What shapes a minibinder against N-acetylmuramic acid 6-phosphate etherase

The target is a bacterial N-acetylmuramic acid 6-phosphate etherase.

Target sequence: MAENDETTESFPDPSRWLDQASDADALAIMADDQSGAIAAIRHAMPEIEAAAMAAFNRLHSGSGRLIYAGAGTSIRIGVQDGVELTPTFGWPRDRTGFLIAGGPDALMRSVEGAEDSADAGMDAVKAALVKADDVVIGLAASGSTPFTCAVLSEARKRGALSIGIANNPDGRVQAVAEIGITLATGGEVVAGSTRMKAGTAQKICLNMISTLIMVRMGKVRNGMMVAMQASNAKLRQRQKRIDAALQSGITPQ

Starting binder sequence: MSKRDDYDFDNDDFEQLLEFWRFIFGESIDEDSLLDFLDKNGMSGKELYDFFDDNFGFKAFFDS

The two are predicted to dock like this:
Amino acid sequence: MAENDETTESFPDPSRWLDQASDADALAIMADDQSGAIAAIRHAMPEIEAAAMAAFNRLHSGSGRLIYAGAGTSIRIGVQDGVELTPTFGWPRDRTGFLIAGGPDALMRSVEGAEDSADAGMDAVKAALVKADDVVIGLAASGSTPFTCAVLSEARKRGALSIGIANNPDGRVQAVAEIGITLATGGEVVAGSTRMKAGTAQKICLNMISTLIMVRMGKVRNGMMVAMQASNAKLRQRQKRIDAALQSGITPQ
Amino acid sequence: MSKRDDYDFDNDDFEQLLEFWRFIFGESIDEDSLLDFLDKNGMSGKELYDFFDDNFGFKAFFDS
Repeated sequence: MAENDETTESFPDPSRWLDQASDADALAIMADDQSGAIAAIRHAMPEIEAAAMAAFNRLHSGSGRLIYAGAGTSIRIGVQDGVELTPTFGWPRDRTGFLIAGGPDALMRSVEGAEDSADAGMDAVKAALVKADDVVIGLAASGSTPFTCAVLSEARKRGALSIGIANNPDGRVQAVAEIGITLATGGEVVAGSTRMKAGTAQKICLNMISTLIMVRMGKVRNGMMVAMQASNAKLRQRQKRIDAALQSGITPQ
Repeated sequence: MSKRDDYDFDNDDFEQLLEFWRFIFGESIDEDSLLDFLDKNGMSGKELYDFFDDNFGFKAFFDS
């Protein structure tokens, strides 16, 4: 039986076992492996473009939300992306949402069994009152996480735009969602540790989708954030530098 | 000078934590879920504030 070396669960070649490498070689192996995240992004570019444009059109035409859903590392990456949209671009807080397997405890630790509950996924969509104006992005490195699949399936039934992102080519999240994105990162240098390359690719993908949406919403002009909220000293200093550079023609440091 | 940098972790800091909590977990989640989380994890409000700020930019999220 041929082993599928292209999955997130593939075993690393023995020549790349970190535990048998020098510290310098182990670090180099890990760093070099991360180039696979960018390669996966480039191969998925048509899917990422389709998802971003569909999401922009849905969000631009109404008052719906951009909602991130998932379990484990994937949803932590989603939360990180979503909470930054307001301070970075002025995106309204009430137009961002999160559906997190295992609730608050999942932010601090693995919650046993949380990702395996399809019922919890369906209930999360109901409790969030997901509607046709909404965009729901579900992330699952394996592509088969029952919570995330149920969120995407139920959101789709309610008429929301559903986008399923996975790191395996035939993931169920891509199949149940209206738009699927496959970030084919393959095996990790530590077998099954999808917090590594797979997580990196998810981070990049979400960042690209959300940033392109914000660009098309008019939150960026000439490569600069025009709606940034100058809400602390660091942001106020950055705003002053941008304003000065635009007036004098000198690139901000 | 920033007024938020001068706050000790008092009622105002708790209200910001609760607002962020509800932003993440839903507007209907009650205050007790936050307090239970602090107890369960052995965290002070300041420790949770610092965790959210370090990982999610909590301070900048509310400064305006």

Every structure and outcome here is a computed prediction, and none has been measured in a lab.

What does F56W do in the binder's third helix? It is predicted to be neutral. Phe56 rests against the target's Val79, Gln80 and Val83, and tryptophan keeps those contacts while also reaching Leu107. The larger ring seems to fit without adding much, so the starting design remains the incumbent.

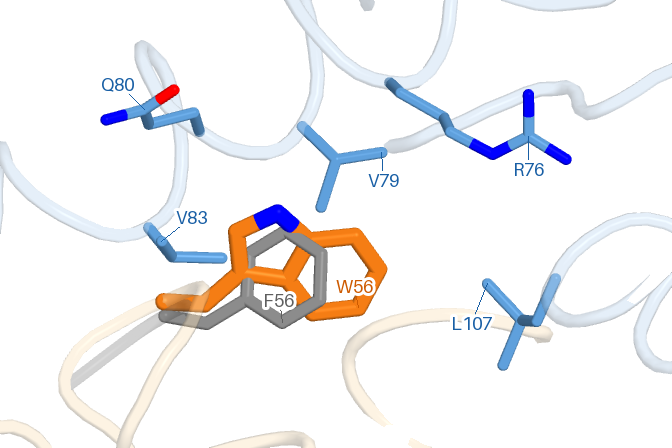
F56W near the target's Val79, Gln80, Val83 and Leu107, with the old side chain gray, the new one orange and target residues blue. Here and below, any dashes link polar atoms that lie close in one sampled model; a bond that most other predictions lack is treated as absent in the text.

How about I24V in the first helix, with D63H in the fourth? The pair is predicted to be harmless, and the incumbent stays. Valine is shorter than isoleucine but still meets the target's Phe98. His63 gives up the aspartate's contact with the target's Ser231, which suggests that contact matters little.

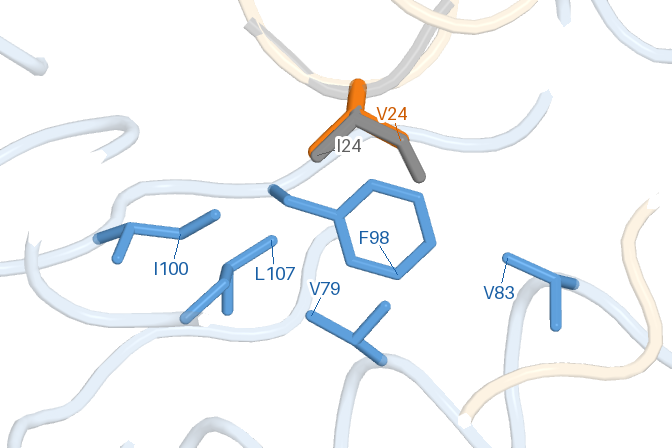
I24V with the target's Val83, Phe98 and Ile100.

What happens with S2A, at the binder's N-terminus, and F56Y? The modelled interaction gets stronger, making this the new incumbent. Tyr56 keeps the target's Val79 and Gln80, trades Val83 for Leu107, and hydrogen bonds to the Leu107 backbone. The binder's Asn55 also gains a backbone hydrogen bond with the target's Gln80. Residue 2 has no steady target contact either way, so the tyrosine hydroxyl is the likelier cause, though it is not tested alone.

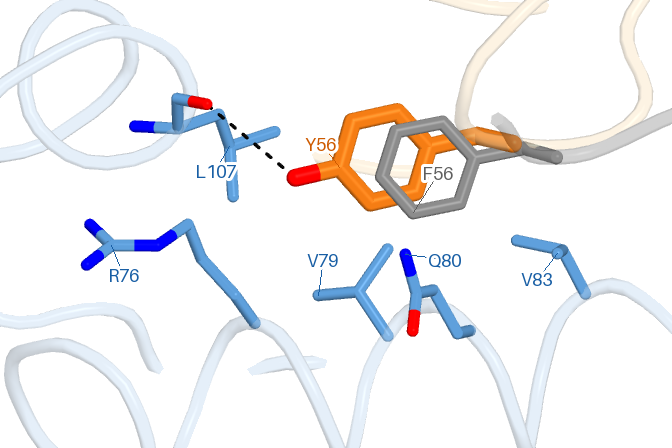
F56Y beside the target's Val79, Gln80, Val83 and Leu107.

What if E19I and F25K in the first helix are combined with F61Q in the fourth? This is predicted to be severely deleterious, and the binder can no longer be placed with confidence. In the incumbent, Glu19 forms a salt bridge with the target's Arg93, Phe61 lies against that same arginine, and Phe25 covers the target's Ile100, Gly103, Pro104 and Leu107. A charge pair and two aromatic rings vanish together, so this design cannot tell us which loss matters most.

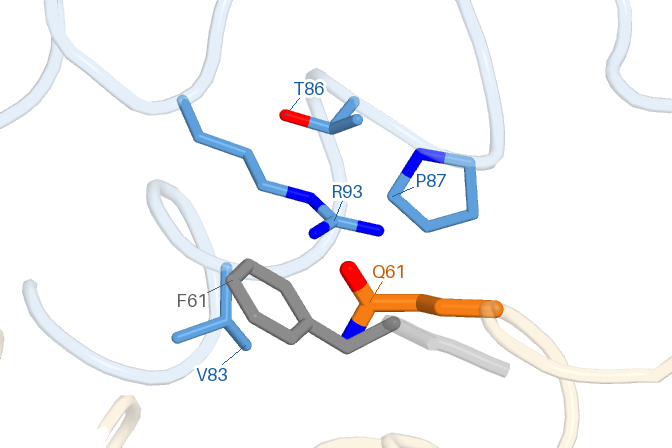
F61Q, laid onto the earlier design's pose, near the target's Val83, Thr86, Pro87 and Arg93.

How does the fourth helix respond to F61M and D63E? The predicted effect is neutral, and neither is kept. Met61 still lies against the target's Arg93 and now touches Val83, but loses the backbone hydrogen bond to Arg93. The binder's Phe20 leaves Val83, and Glu63 lets go of the target's Ser231. A flexible nonpolar side chain can apparently stand in for the ring at position 61.

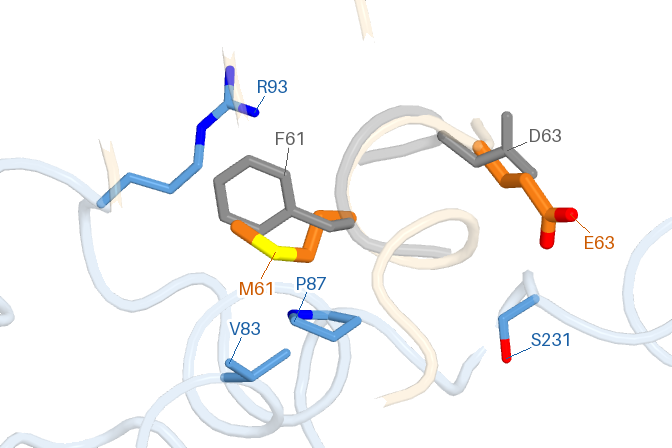
F61M and D63E with the target's Val83, Arg93 and Ser231.

What comes of F51G in the third helix and A60V in the fourth? The design is expected to be a far weaker binder, with no reliable pose on the target. The incumbent's Phe51 sits against the target's Leu107 and Met108, whereas Ala60 only grazes Pro87. Glycine removes the ring and tends to destabilize helices, making it the natural suspect, although the bulkier valine could contribute.

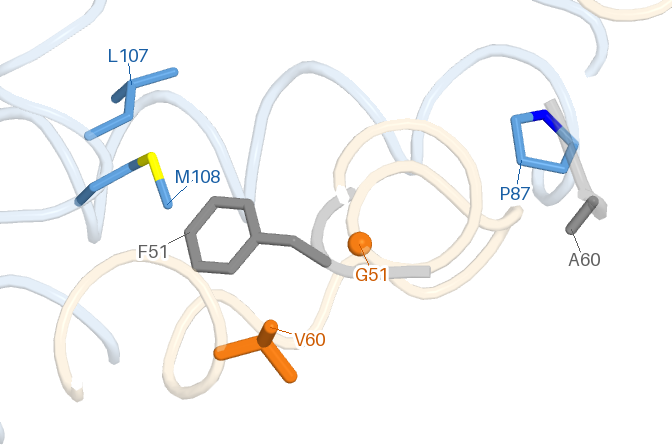
A60V and F51G, laid onto the earlier design's pose, near the target's Pro87, Leu107 and Met108.

What do F37L and N41Q in the second helix do alongside F58L in the fourth? Together they are predicted to be beneficial, and all three pass into the new incumbent. Leu37 loses the target's Pro104 but keeps Asp105 and Met108. Gln41 hydrogen bonds to Asp105, where the asparagine bonded to Arg109, and also touches Met108. Residue 58 stays off the target. The binder's Leu48 and Phe52 now reach Met108 too, and its Ile24 reaches Val83. Closer packing around Met108 may explain the gain, but no single substitution can claim it.

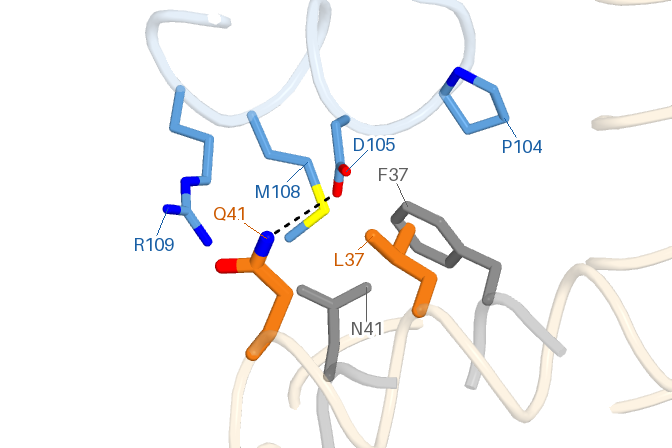
F37L and N41Q with the target's Pro104, Asp105, Met108 and Arg109.

What about F23R in the first helix with F51H in the third? The modelled interaction gets much weaker and the pose becomes uncertain, so both are dropped. Phe23 had nestled among the target's Val83, Arg93, Thr96 and Phe98, where an arginine would bring positive charge close to Arg93. Histidine offers the target's Leu107 and Met108 a smaller, more polar ring than Phe51 did. Either change could be responsible.

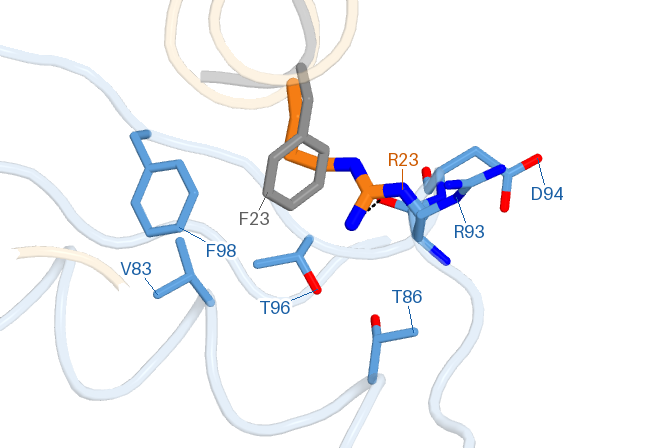
F23R among the target's Val83, Arg93, Thr96 and Phe98.

What is the effect of F62D and D63E near the binder's C-terminus? They are predicted to be harmless, leaving the incumbent in place. Residue 62 only brushes the target's Arg93 before and after, so the new acid finds no salt bridge. Glu63 keeps the contact with the target's Ser231 this time, and the binder's Ser64 picks up Thr86 and Gln229 to no evident benefit.

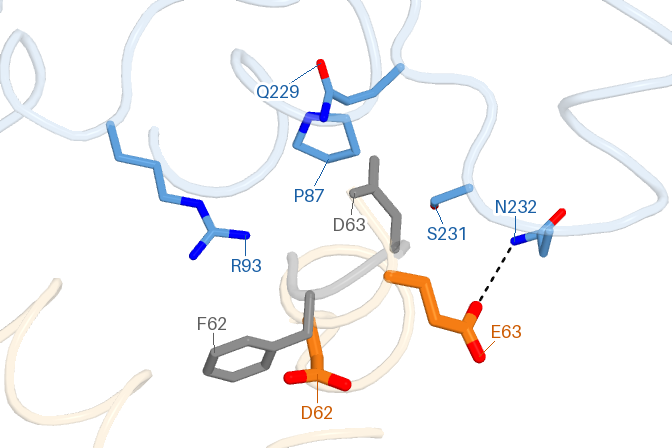
D63E and F62D near the target's Arg93, Gln229 and Ser231.

How does the binder fare with F23K and D63A? The pair is predicted to be very harmful and is discarded. Lys23 hydrogen bonds to the backbone of the target's Arg93 and Thr96, but the ring's packing against those residues, Val83 and Phe98 is gone. The binder also loses Glu19's salt bridge and Ile24's contact with Val83. Ala63 still touches the target's Ser231, so the lysine is the more plausible cause. Its hydrogen bonds seem a poor trade for a well-packed ring.

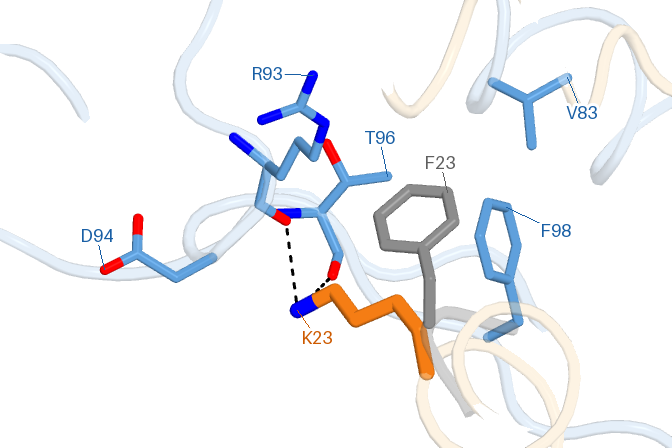
F23K among the target's Val83, Arg93, Thr96 and Phe98.

What does K40Y do in the second helix? The modelled interaction gets weaker, and the lysine stays. Lys40 forms a salt bridge with the target's Asp105, while tyrosine only skims Asp105 and Arg109. An uncharged ring probably has little to offer these charged neighbours.

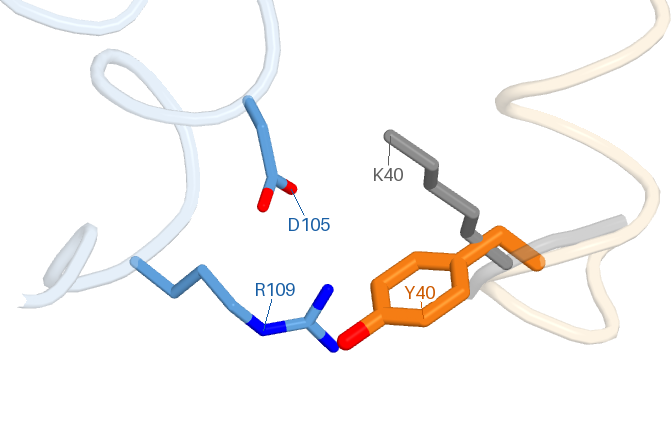
K40Y near the target's Asp105 and Arg109.

And F62M, in the fourth helix? It is predicted to be helpful and joins the incumbent. Methionine has only glancing contact with the target's Arg93, just as phenylalanine did. The difference appears at the binder's Ser64, which now rests on the target's Thr86 and makes a backbone hydrogen bond with Arg93. The benefit may be indirect, with methionine letting the end of the chain settle.

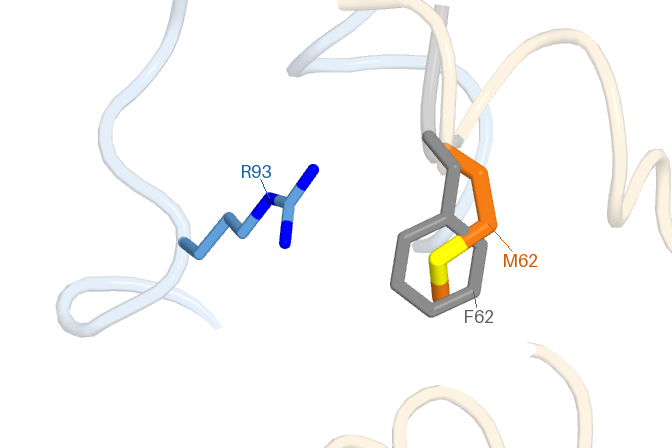
F62M beside the target's Arg93.

What happens with Q41E in the second helix? The prediction is neutral, so glutamine is retained. The incumbent's Gln41 lies against the target's Met108. Glutamate instead forms a salt bridge with Arg109, but also sits near the like-charged Asp105, and the attraction and repulsion may roughly cancel.

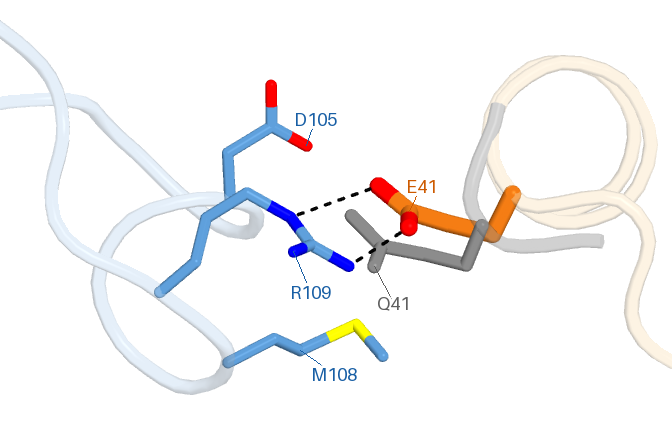
Q41E with the target's Asp105, Met108 and Arg109.

What about N11D in the first helix and I29M in the loop after it? They are predicted to be neutral, and neither is carried forward. Residue 11 has no steady target contact in either form, and Met29 just grazes the target's Pro104. The binder's Phe52 loses touch with Leu107 and Met108, at no apparent net cost.

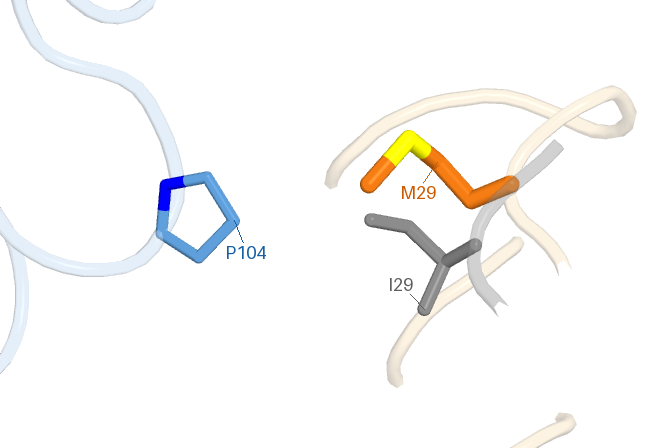
I29M near the target's Pro104.

What follows from S33D and L37M, both in the second helix? This design is expected to be a stronger binder and becomes the incumbent. By now Leu37 touches only the target's Met108, while the longer, more flexible methionine spans Pro104, Asp105 and Met108. That wider coverage is a reasonable explanation, though Asp33, which has no steady target contact, could help indirectly.

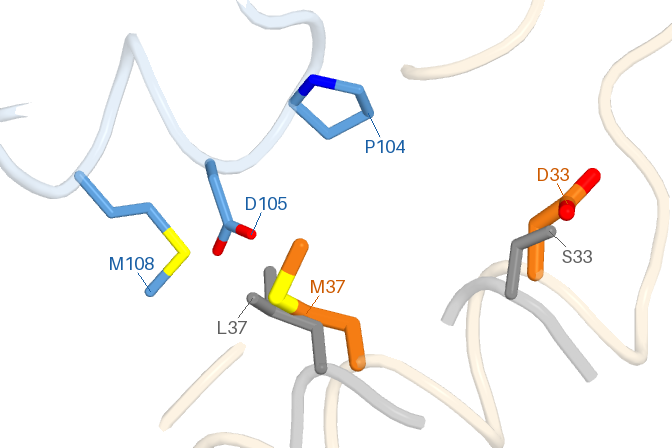
L37M and S33D with the target's Pro104, Asp105 and Met108.

What does E19I do on its own? It is predicted to be strongly deleterious, leaving no trustworthy pose, and Glu19 stays. Isoleucine cannot make the salt bridge to the target's Arg93, and its branched side chain is less suited to a helix. The charge pair looks like an anchor, and this substitution could have been enough to undo the earlier design that contained it.

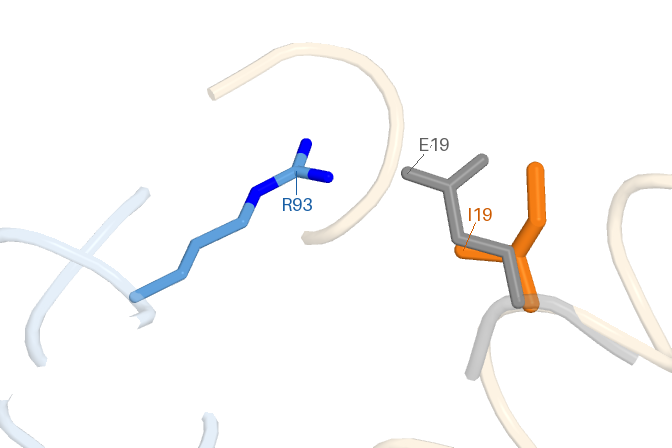
E19I, laid onto the earlier design's pose, beside the target's Arg93.

How do L48Q and F52L play out in the third helix? They are predicted to be harmful and are not kept. Both residues still touch the target's Met108, but Gln48 is polar and Leu52 no longer reaches Leu107. The binder's Phe23 and Ile24 lose Val83, and its Phe25 loses Leu107. New contacts from its Trp21, Gln41 and Tyr56, to Leu107, Arg109 and Arg76 respectively, seem not to make up for the looser hydrophobic packing.

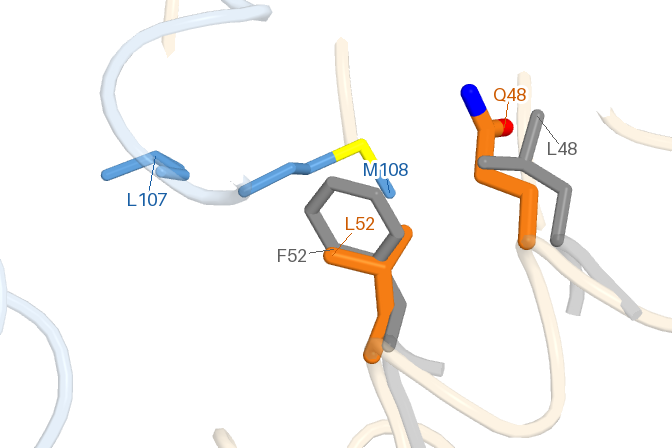
F52L and L48Q with the target's Leu107 and Met108.

What do M62D and D63G do in the fourth helix? The modelled interaction gets far weaker, so the incumbent stands. Asp62 loses methionine's light touch on the target's Arg93, which Gly63 now brushes. The larger changes lie elsewhere, as the binder's Glu19 loses its salt bridge, Ile24 leaves the target's Val83 and Phe61 leaves Thr86. Aspartate at 62 was tolerated earlier beside Glu63, so the trouble may come from glycine loosening the helix, from losing methionine, or from both.

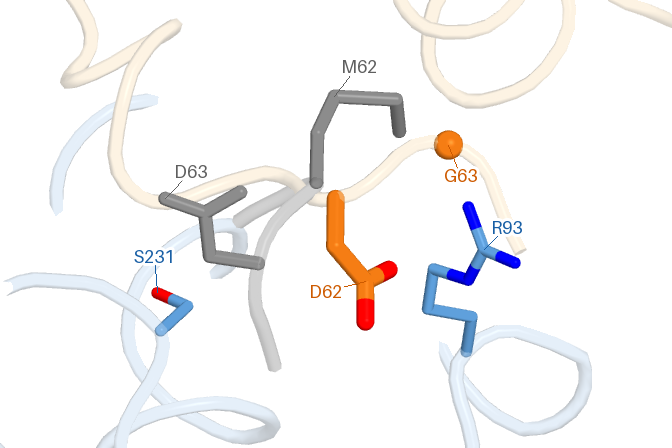
M62D and D63G near the target's Arg93 and Ser231.

The best design overall is the one that introduced S33D and L37M. Relative to the start it carries S2A, S33D, F37M, N41Q, F56Y, F58L and F62M, and it is expected to be a much stronger binder, with a confidently modelled interface.

Final sequence: MAKRDDYDFDNDDFEQLLEFWRFIFGESIDEDDLLDMLDKQGMSGKELYDFFDDNYGLKAFMDS

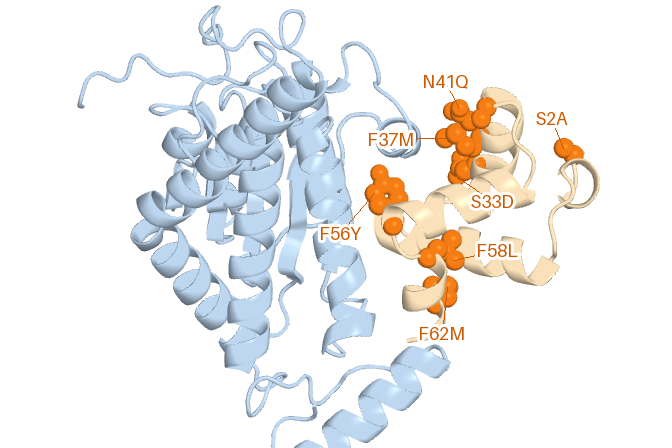
The whole final complex, with the target pale blue, the binder pale orange and side chains that differ from the start as orange spheres.

The predictions favor a binder that covers the target's hydrophobic surface and holds on to Arg93 beside it. On the binder's first helix, that means an acid at 19 to pair with Arg93, phenylalanine at 23 against Val83 and Phe98, and nonpolar support from Phe20, Trp21, Ile24 and Phe25. Around the target's Pro104, Leu107 and Met108, they favor sizeable nonpolar side chains: the binder's Met37, Met43, Leu48, Phe51 and Phe52. Tyrosine at 56 adds a hydrogen bond to this packing, glutamine at 41 bonds to the target's Asp105 and Arg109, and lysine does better than tyrosine at 40. Near Arg93, position 61 accepts phenylalanine or methionine, and methionine is preferred at 62.

The predictions argue against removing the acid at 19 and, from designs with several substitutions, against positive charge at 23, small or polar residues in the patch facing Met108, and glycine in the third or fourth helix.